# Design review: a minibinder for a Sphingomonas DUF6894 protein

The starting design was a 90-residue helical minibinder against a DUF6894 domain-containing protein from Sphingomonas. Every structure and outcome here came from computation, and nothing was measured.

Target sequence: MLYRFNLLSDGSPLPDEEGIELPNLETACFRAMRIAREIIGEEAKIGMIPLGWSIEIADDAGTVVATTIFADVVTIY

Starting design: MSDAQITGRLYQGMMRGEDPADVAAELSPDDLRRAQEFEDTRRRNLLAAIAALAAEGLSDETFEREKAEIVAFFDSLIDYLRRVLEAAGL

Predicted starting complex, target first:
């Protein structure tokens, strides 16, 4: 199934126009966790840790079926 | 809730460290029974995730590392579901 990983930041939402074909929602949730970690890493290069951002996982119909909170995918000591 | 929405709620609860009893209270008795009855679906979904990873053409070392992470993720989600069901008396 095609899943879309829509980024919710401090500004306007950034929709995922392409999507990713994945076998199930659990795999999409795992992928969103990895995407969130990658974005945190890139923003850290310019001195920002975007813990308030999230990814909404939408199915083919556009229904949001899960949400990944950036603060939840990393541990801050 | 749909089966997808139940999965999304369990995922959120697991990631946020929510008390399984609080999540159980949000699910209807029918939602809980459906979640319990689809154990084979969750196992098949793990196998499908591993098969999709194998198709990416990764090195053996990278594949084994990524596979271990996917397995750990699915195991954590299944464990959280079991704790939610136990809190609901199932």
């Amino acid at each position: 199934m095609l899943y879309r990983f829509n980024l919710l930041s401090d500004g306007s939402p950034l929709p995922d126009e392409e999507g990713i074909e994945l076998p199930n929602l659990e795999t999409a949730c795992f992928r969103a966790m990895r995407i969130a970690r990658e974005i945190i890493g890139e923003e850290a290069k310019i001195g920002m840790i975007p813990l308030g951002w999230s990814i909404e996982i939408a199915d083919d119909a556009g229904t949001v079926v899960a949400t990944t909170i950036f603060a939840d995918v990393v541990t801050i000591y | 809730m749909s089966d997808a929405q139940i999965t999304g709620r369990l995922y959120q609860g697991m990631m946020r460290g929510e008390d399984p009893a609080d999540v159980a209270a949000e699910l209807s008795p029918d939602d809980l029974r459906r979640a319990q009855e689809f154990e084979d679906t969750r196992r098949r979904n793990l196998l499908a995730a591993i098969a999709a990873l194998a198709a990416e053409g990764l090195s053996d070392e990278t594949f084994e590392r990524e596979k271990a992470e996917i397995v750990a993720f699915f195991d954590s989600l299944i464990d959280y579901l079991r704790r939610v069901l136990e809190a609901a008396g199932l």

Binder helix 1 crossed the target's helix and strand, with Y11 hydrogen-bonded to target T68 and the backbone of target C29, and R16 salt-bridged to target D72. Helix 3 ran past target P23, N24, E26 and T27. Helix 4 set F73 against target C29, F30 and M33, while E66 and E69 paired with target R34.

Each step was compared with the reference, the best design up to that point. Residues not marked as the target's belong to the binder.

## Helices 1 and 3

In step 1, T7W/M15Y/A49T, predicted affinity decreased sharply. W7 lost threonine's contact with target L25, Y15 lost methionine's with target V73, and L77 left target E26. T49 added hydrogen bonds to target N24 and T27, but the bulky rings may have fitted too poorly for that to compensate.

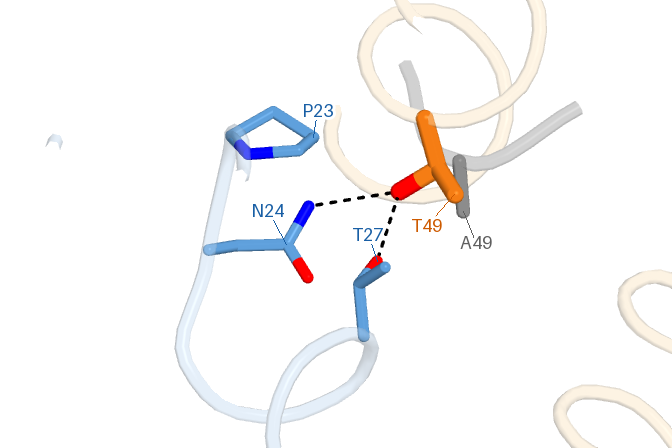
A49T beside target P23, N24 and T27, with the old side chain gray, the new one orange and target residues blue. The close-ups each come from a single predicted structure, whose polar contacts are dashed; only those that persist from model to model count as bonds in the text.

Step 2, G8A/R16M/N45I, ranked worse. A8 gained contact with target A66, but M16 gave up the salt bridge to target D72. I45 kept its backbone hydrogen bond to target N24 while losing the side-chain bond to target E26. Removing polar partners from these acids was a plausible cost.

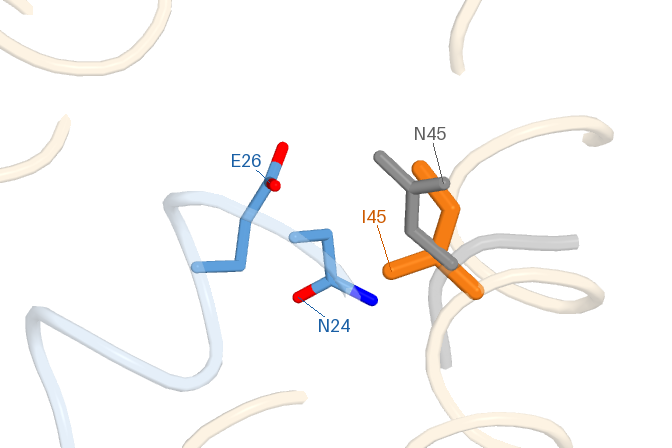
N45I with target N24 and E26.

## Helix 4 and its neighbors

T7Y/E69G/F73I, step 3, came out far behind in the prediction. Y7 kept threonine's partners, but G69 lost the salt bridge to target R34 and most contact with target F30. The smaller I73 no longer reached target C29. Glycine also tends to destabilize helices, which may have added to the loss.

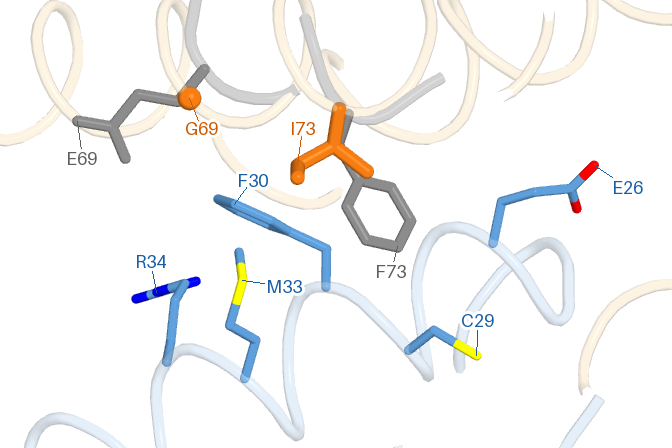
F73I and E69G with target C29, F30, M33 and R34.

Step 4, T7N/A52Y/F74Y, was expected to hurt. Y52 extended to target L22, and Y74 hydrogen-bonded to target N24 and T27. However, N7 only grazed target L25 and E26, and Y11 lost its bond to the target C29 backbone. The gains apparently did not offset a looser helix 1.

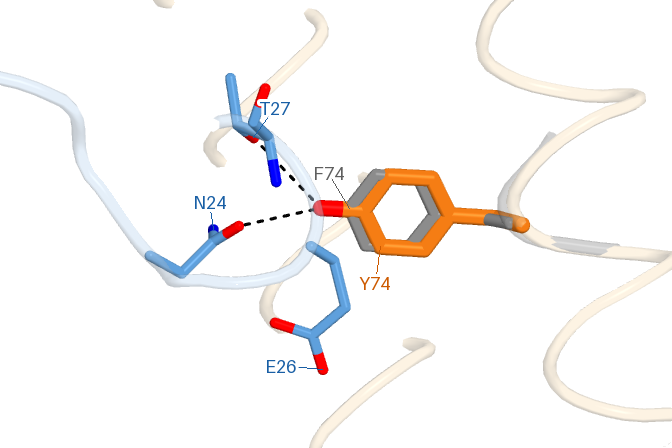
F74Y with target N24, E26 and T27.

For step 5, R16Q/F73M/F74Y, predicted affinity fell steeply. Neutral Q16 lost the salt bridge to target D72, and M73 touched target E26 and F30 but left C29 and M33. Y74 again bonded to target N24. Flexible methionine probably covered the hydrophobic patch less well than a ring.

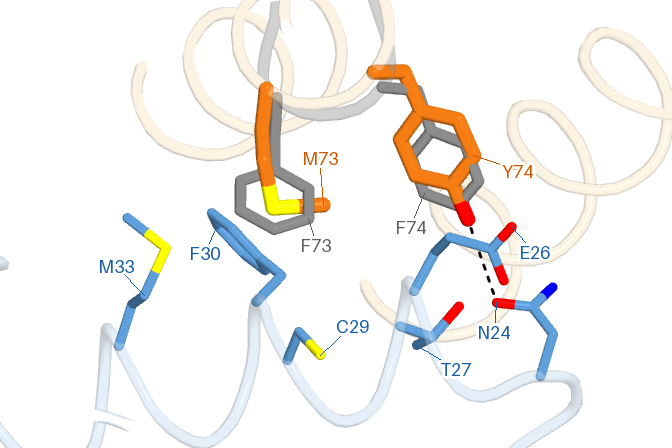
F73M and F74Y with target N24, E26, C29, F30 and M33.

## Around target C29 and T68

Step 6, Q5Y/T7Y/Y11L, ranked far worse. Y5 remained marginal at target V65, and Y7 merely brushed target L25. L11 still met target C29 but lost contact with target T68 and tyrosine's hydrogen bonds, as expected of a shorter side chain with no hydroxyl.

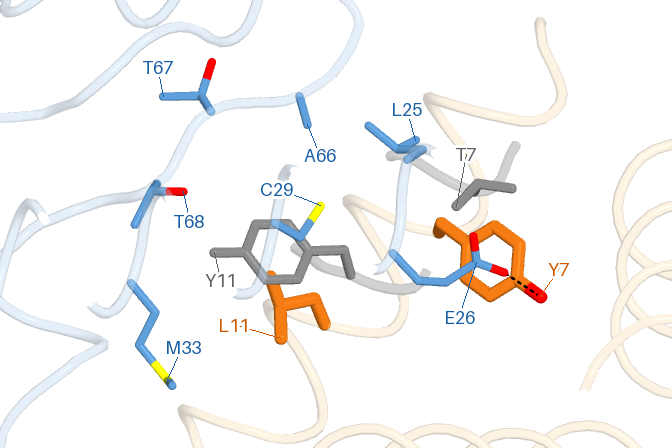
Y11L and T7Y with target L25, E26, C29 and T68.

Y11K/E66D/E69N, step 7, was predicted to be very damaging. K11 hydrogen-bonded to target T68 and the target T67 backbone, and D66 kept its salt bridge to target R34, while N69 lost its own. Lysine's bonds may have been a poor substitute for a ring, though the missing acid could also have mattered.

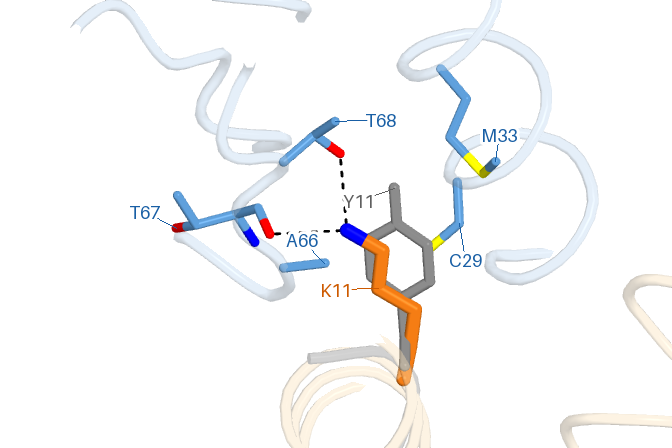
Y11K with target C29, T67 and T68.

## The periphery and target R31

With step 8, D40P/E56Q/R82E, predicted affinity increased, and all three swaps entered the reference. Positions 40 and 82 had no stable target contact before or after, and Q56 gave up a salt bridge to target R31. Elsewhere, R42 settled against target E26. These contacts did not clearly explain the gain.

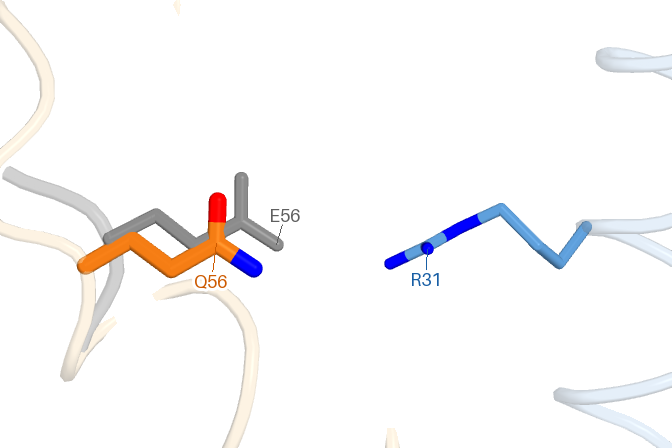
E56Q with target R31.

## The target's helical face and flanking sites

Step 9, A52M/I70M/F73R, ranked far worse. A52 had touched target P23, and I70 and F73 had covered target F30. The variant could not be placed reliably, so its contacts were unknown. A charged arginine on that hydrophobic patch was a reasonable suspect.

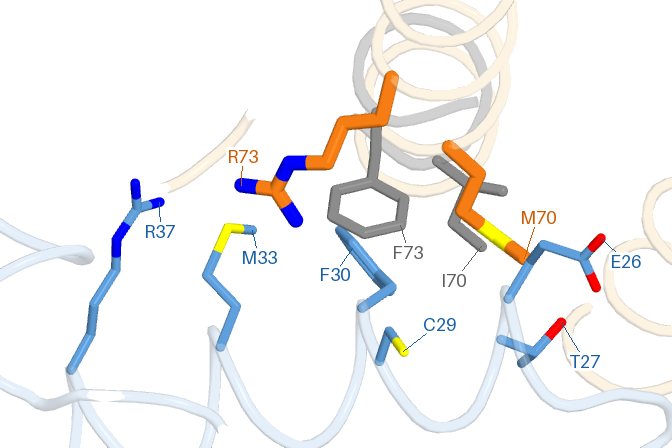
F73R and I70M, superimposed on the reference pose, with target C29, F30, M33 and R37.

A52S/E69L/F74D, step 10, was expected to hurt badly. S52 left target P23, and L69 kept contact with target F30 but could not pair with target R34. D74 lost phenylalanine's contact with target E26, possibly because the acids repelled each other.

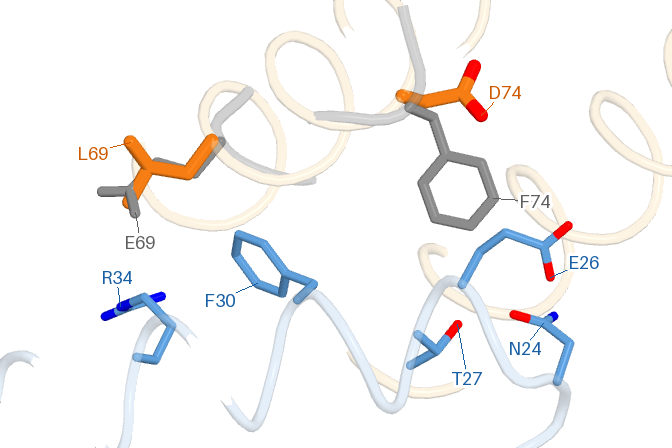
E69L and F74D with target E26, F30 and R34.

In step 11, A4R/Y11K/R16E, predicted affinity dropped heavily. The binder adopted another pose, with these positions detached from target V65, C29, T68 and D72. Reversing the charge opposite target D72, while charging two neutral sites, probably disfavored the original fit.

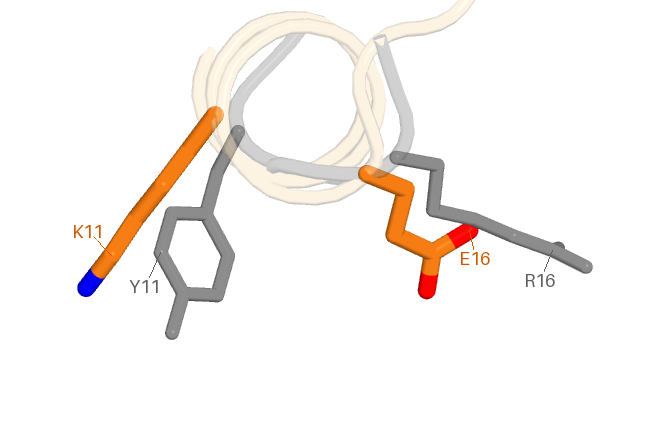
Y11K and R16E, with the reference binder superimposed on the variant's pose.

Step 12, F38I/R42Q/E66P, came out far behind in the prediction. The pose shifted, I38 lost a faint contact with target E26, and Q42 and P66 lost salt bridges to target E26 and R34, respectively. Proline may also have distorted helix 4.

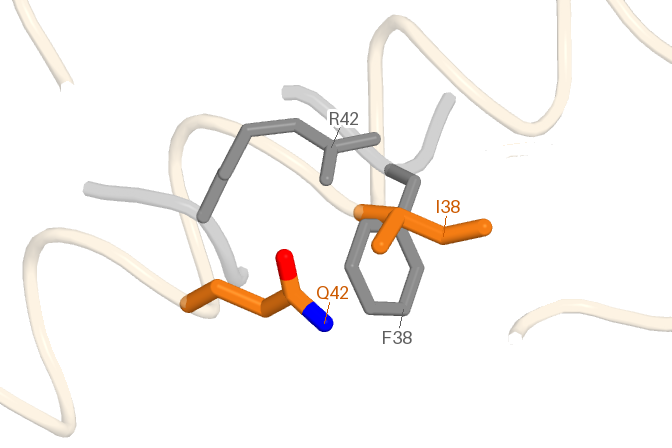
R42Q and F38I, with the reference binder superimposed on the variant's pose.

R42Q/E69K/F73N, step 13, was predicted to be severely damaging. The binder moved to a different pose, and none of the new residues held a target contact. In the old pose, K69 would have faced the like-charged target R34, and polar N73 the hydrophobic patch, either of which could have displaced it.

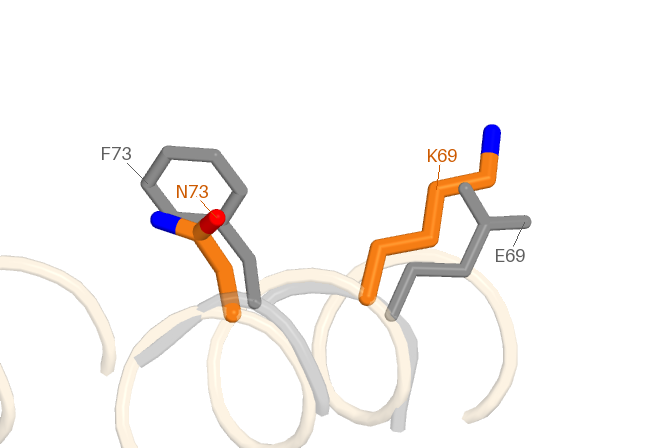
F73N and E69K, with the reference binder superimposed on the variant's pose.

Step 14, A4G/Y11F/E69Q, ranked worse. G4 loosened from target V65. F11 stayed against target C29 and T68 without tyrosine's hydrogen bonds, and Q69 exchanged the salt bridge to target R34 for a hydrogen bond. Preserving the ring may explain why the decline was milder than with other swaps at position 11.

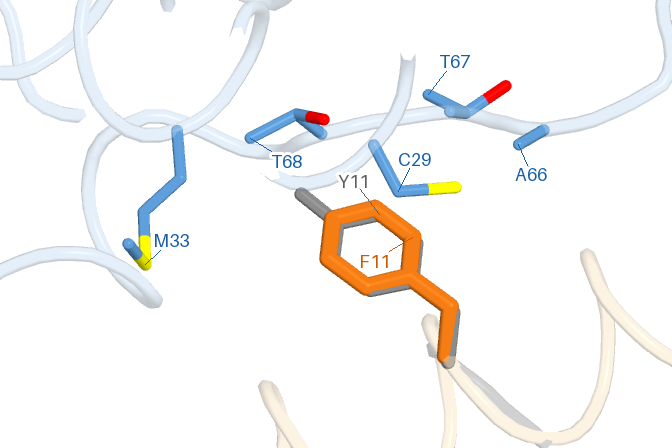
Y11F with target C29, M33 and T68.

For step 15, Y11D/A52K/E69R, predicted affinity decreased greatly. The binder docked differently, with K52 salt-bridged to target E18 in place of alanine's contact with target P23. D11 and R69 made no lasting contact, consistent with a lost aromatic anchor and repulsion from target R34.

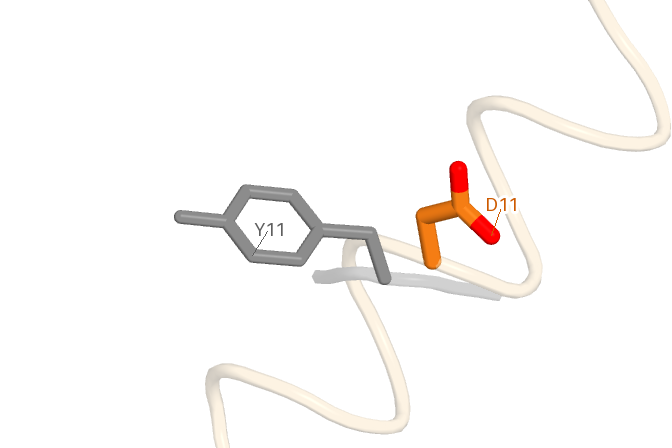
Y11D, with the reference binder superimposed on the variant's pose.

## The rim near target N24 and E26

Step 16, P29D/A48E/E86R, was predicted to be tolerated, ranking about level with the reference, which stayed unchanged. Positions 29 and 86 remained off the interface. E48 turned alanine's glancing contacts into packing with target P23 and a hydrogen bond to target N24, while R42 lost its packing with target E26. These changes may have canceled out.

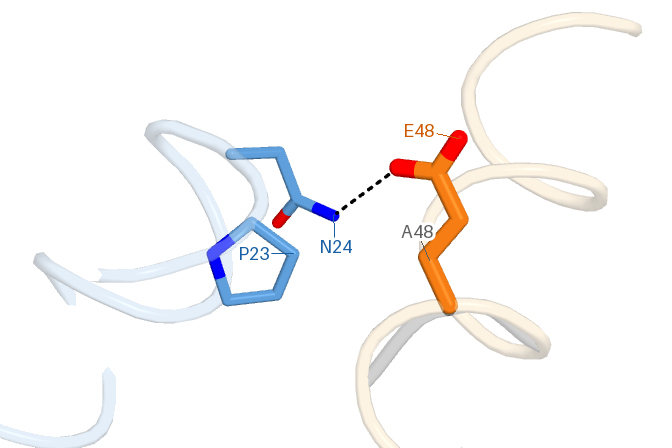
A48E with target P23 and N24.

Step 17, Q5M/R42M/D75N, ranked better and became the reference. M5 lightly touched target V64 as well as V65, N75 stayed off the interface, and F74 gained contact with target T27. M42 lost the salt bridge to target E26, so that pair was evidently dispensable here. The contacts did not reveal which swap helped.

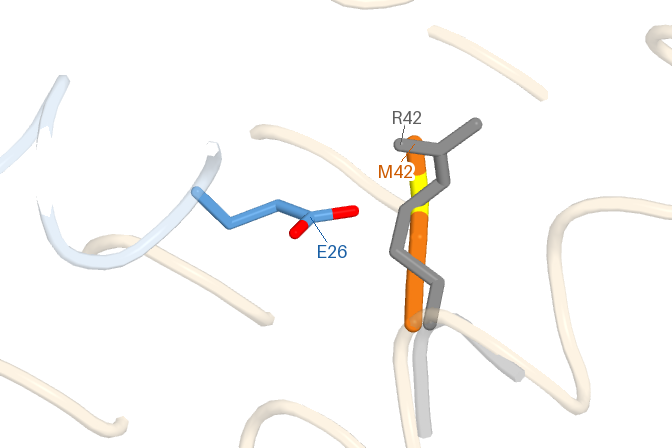
R42M with target E26.

## What this target wants

The best design carried Q5M/D40P/R42M/E56Q/D75N/R82E. It ranked far better than the start and had a confidently predicted interface.

Final design: MSDAMITGRLYQGMMRGEDPADVAAELSPDDLRRAQEFEPTMRRNLLAAIAALAAQGLSDETFEREKAEIVAFFNSLIDYLERVLEAAGL

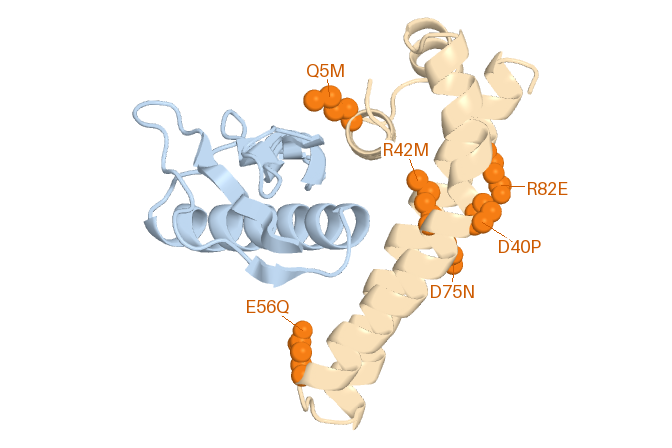
The final complex, with the target pale blue, the binder pale orange and side chains that differ from the start as orange spheres.

Swaps always came in groups, so preferences at single positions are inferences. The predictions favored tyrosine at 11, offering a ring and a hydroxyl to target C29 and T68. They also favored phenylalanine at 73, backed by I70 and M15, over the hydrophobic surface of target C29, F30 and M33.

Around that core, they favored arginine at 16 for target D72, acids at 66 and 69 for target R34, and asparagine at 45 for target N24 and E26. The best design kept small side chains at 4, 7, 49 and 52, and phenylalanine at 74 against target E26 and T27.

The predictions disfavored variants with bulky rings at 7, charged or polar residues at 11 or 73, reversed charges at 16 or 69, or proline at 66. Extra hydrogen bonds did not rescue variants that disturbed the core. Both predicted gains came from peripheral swaps that preserved it, even though each gave up an outlying salt bridge.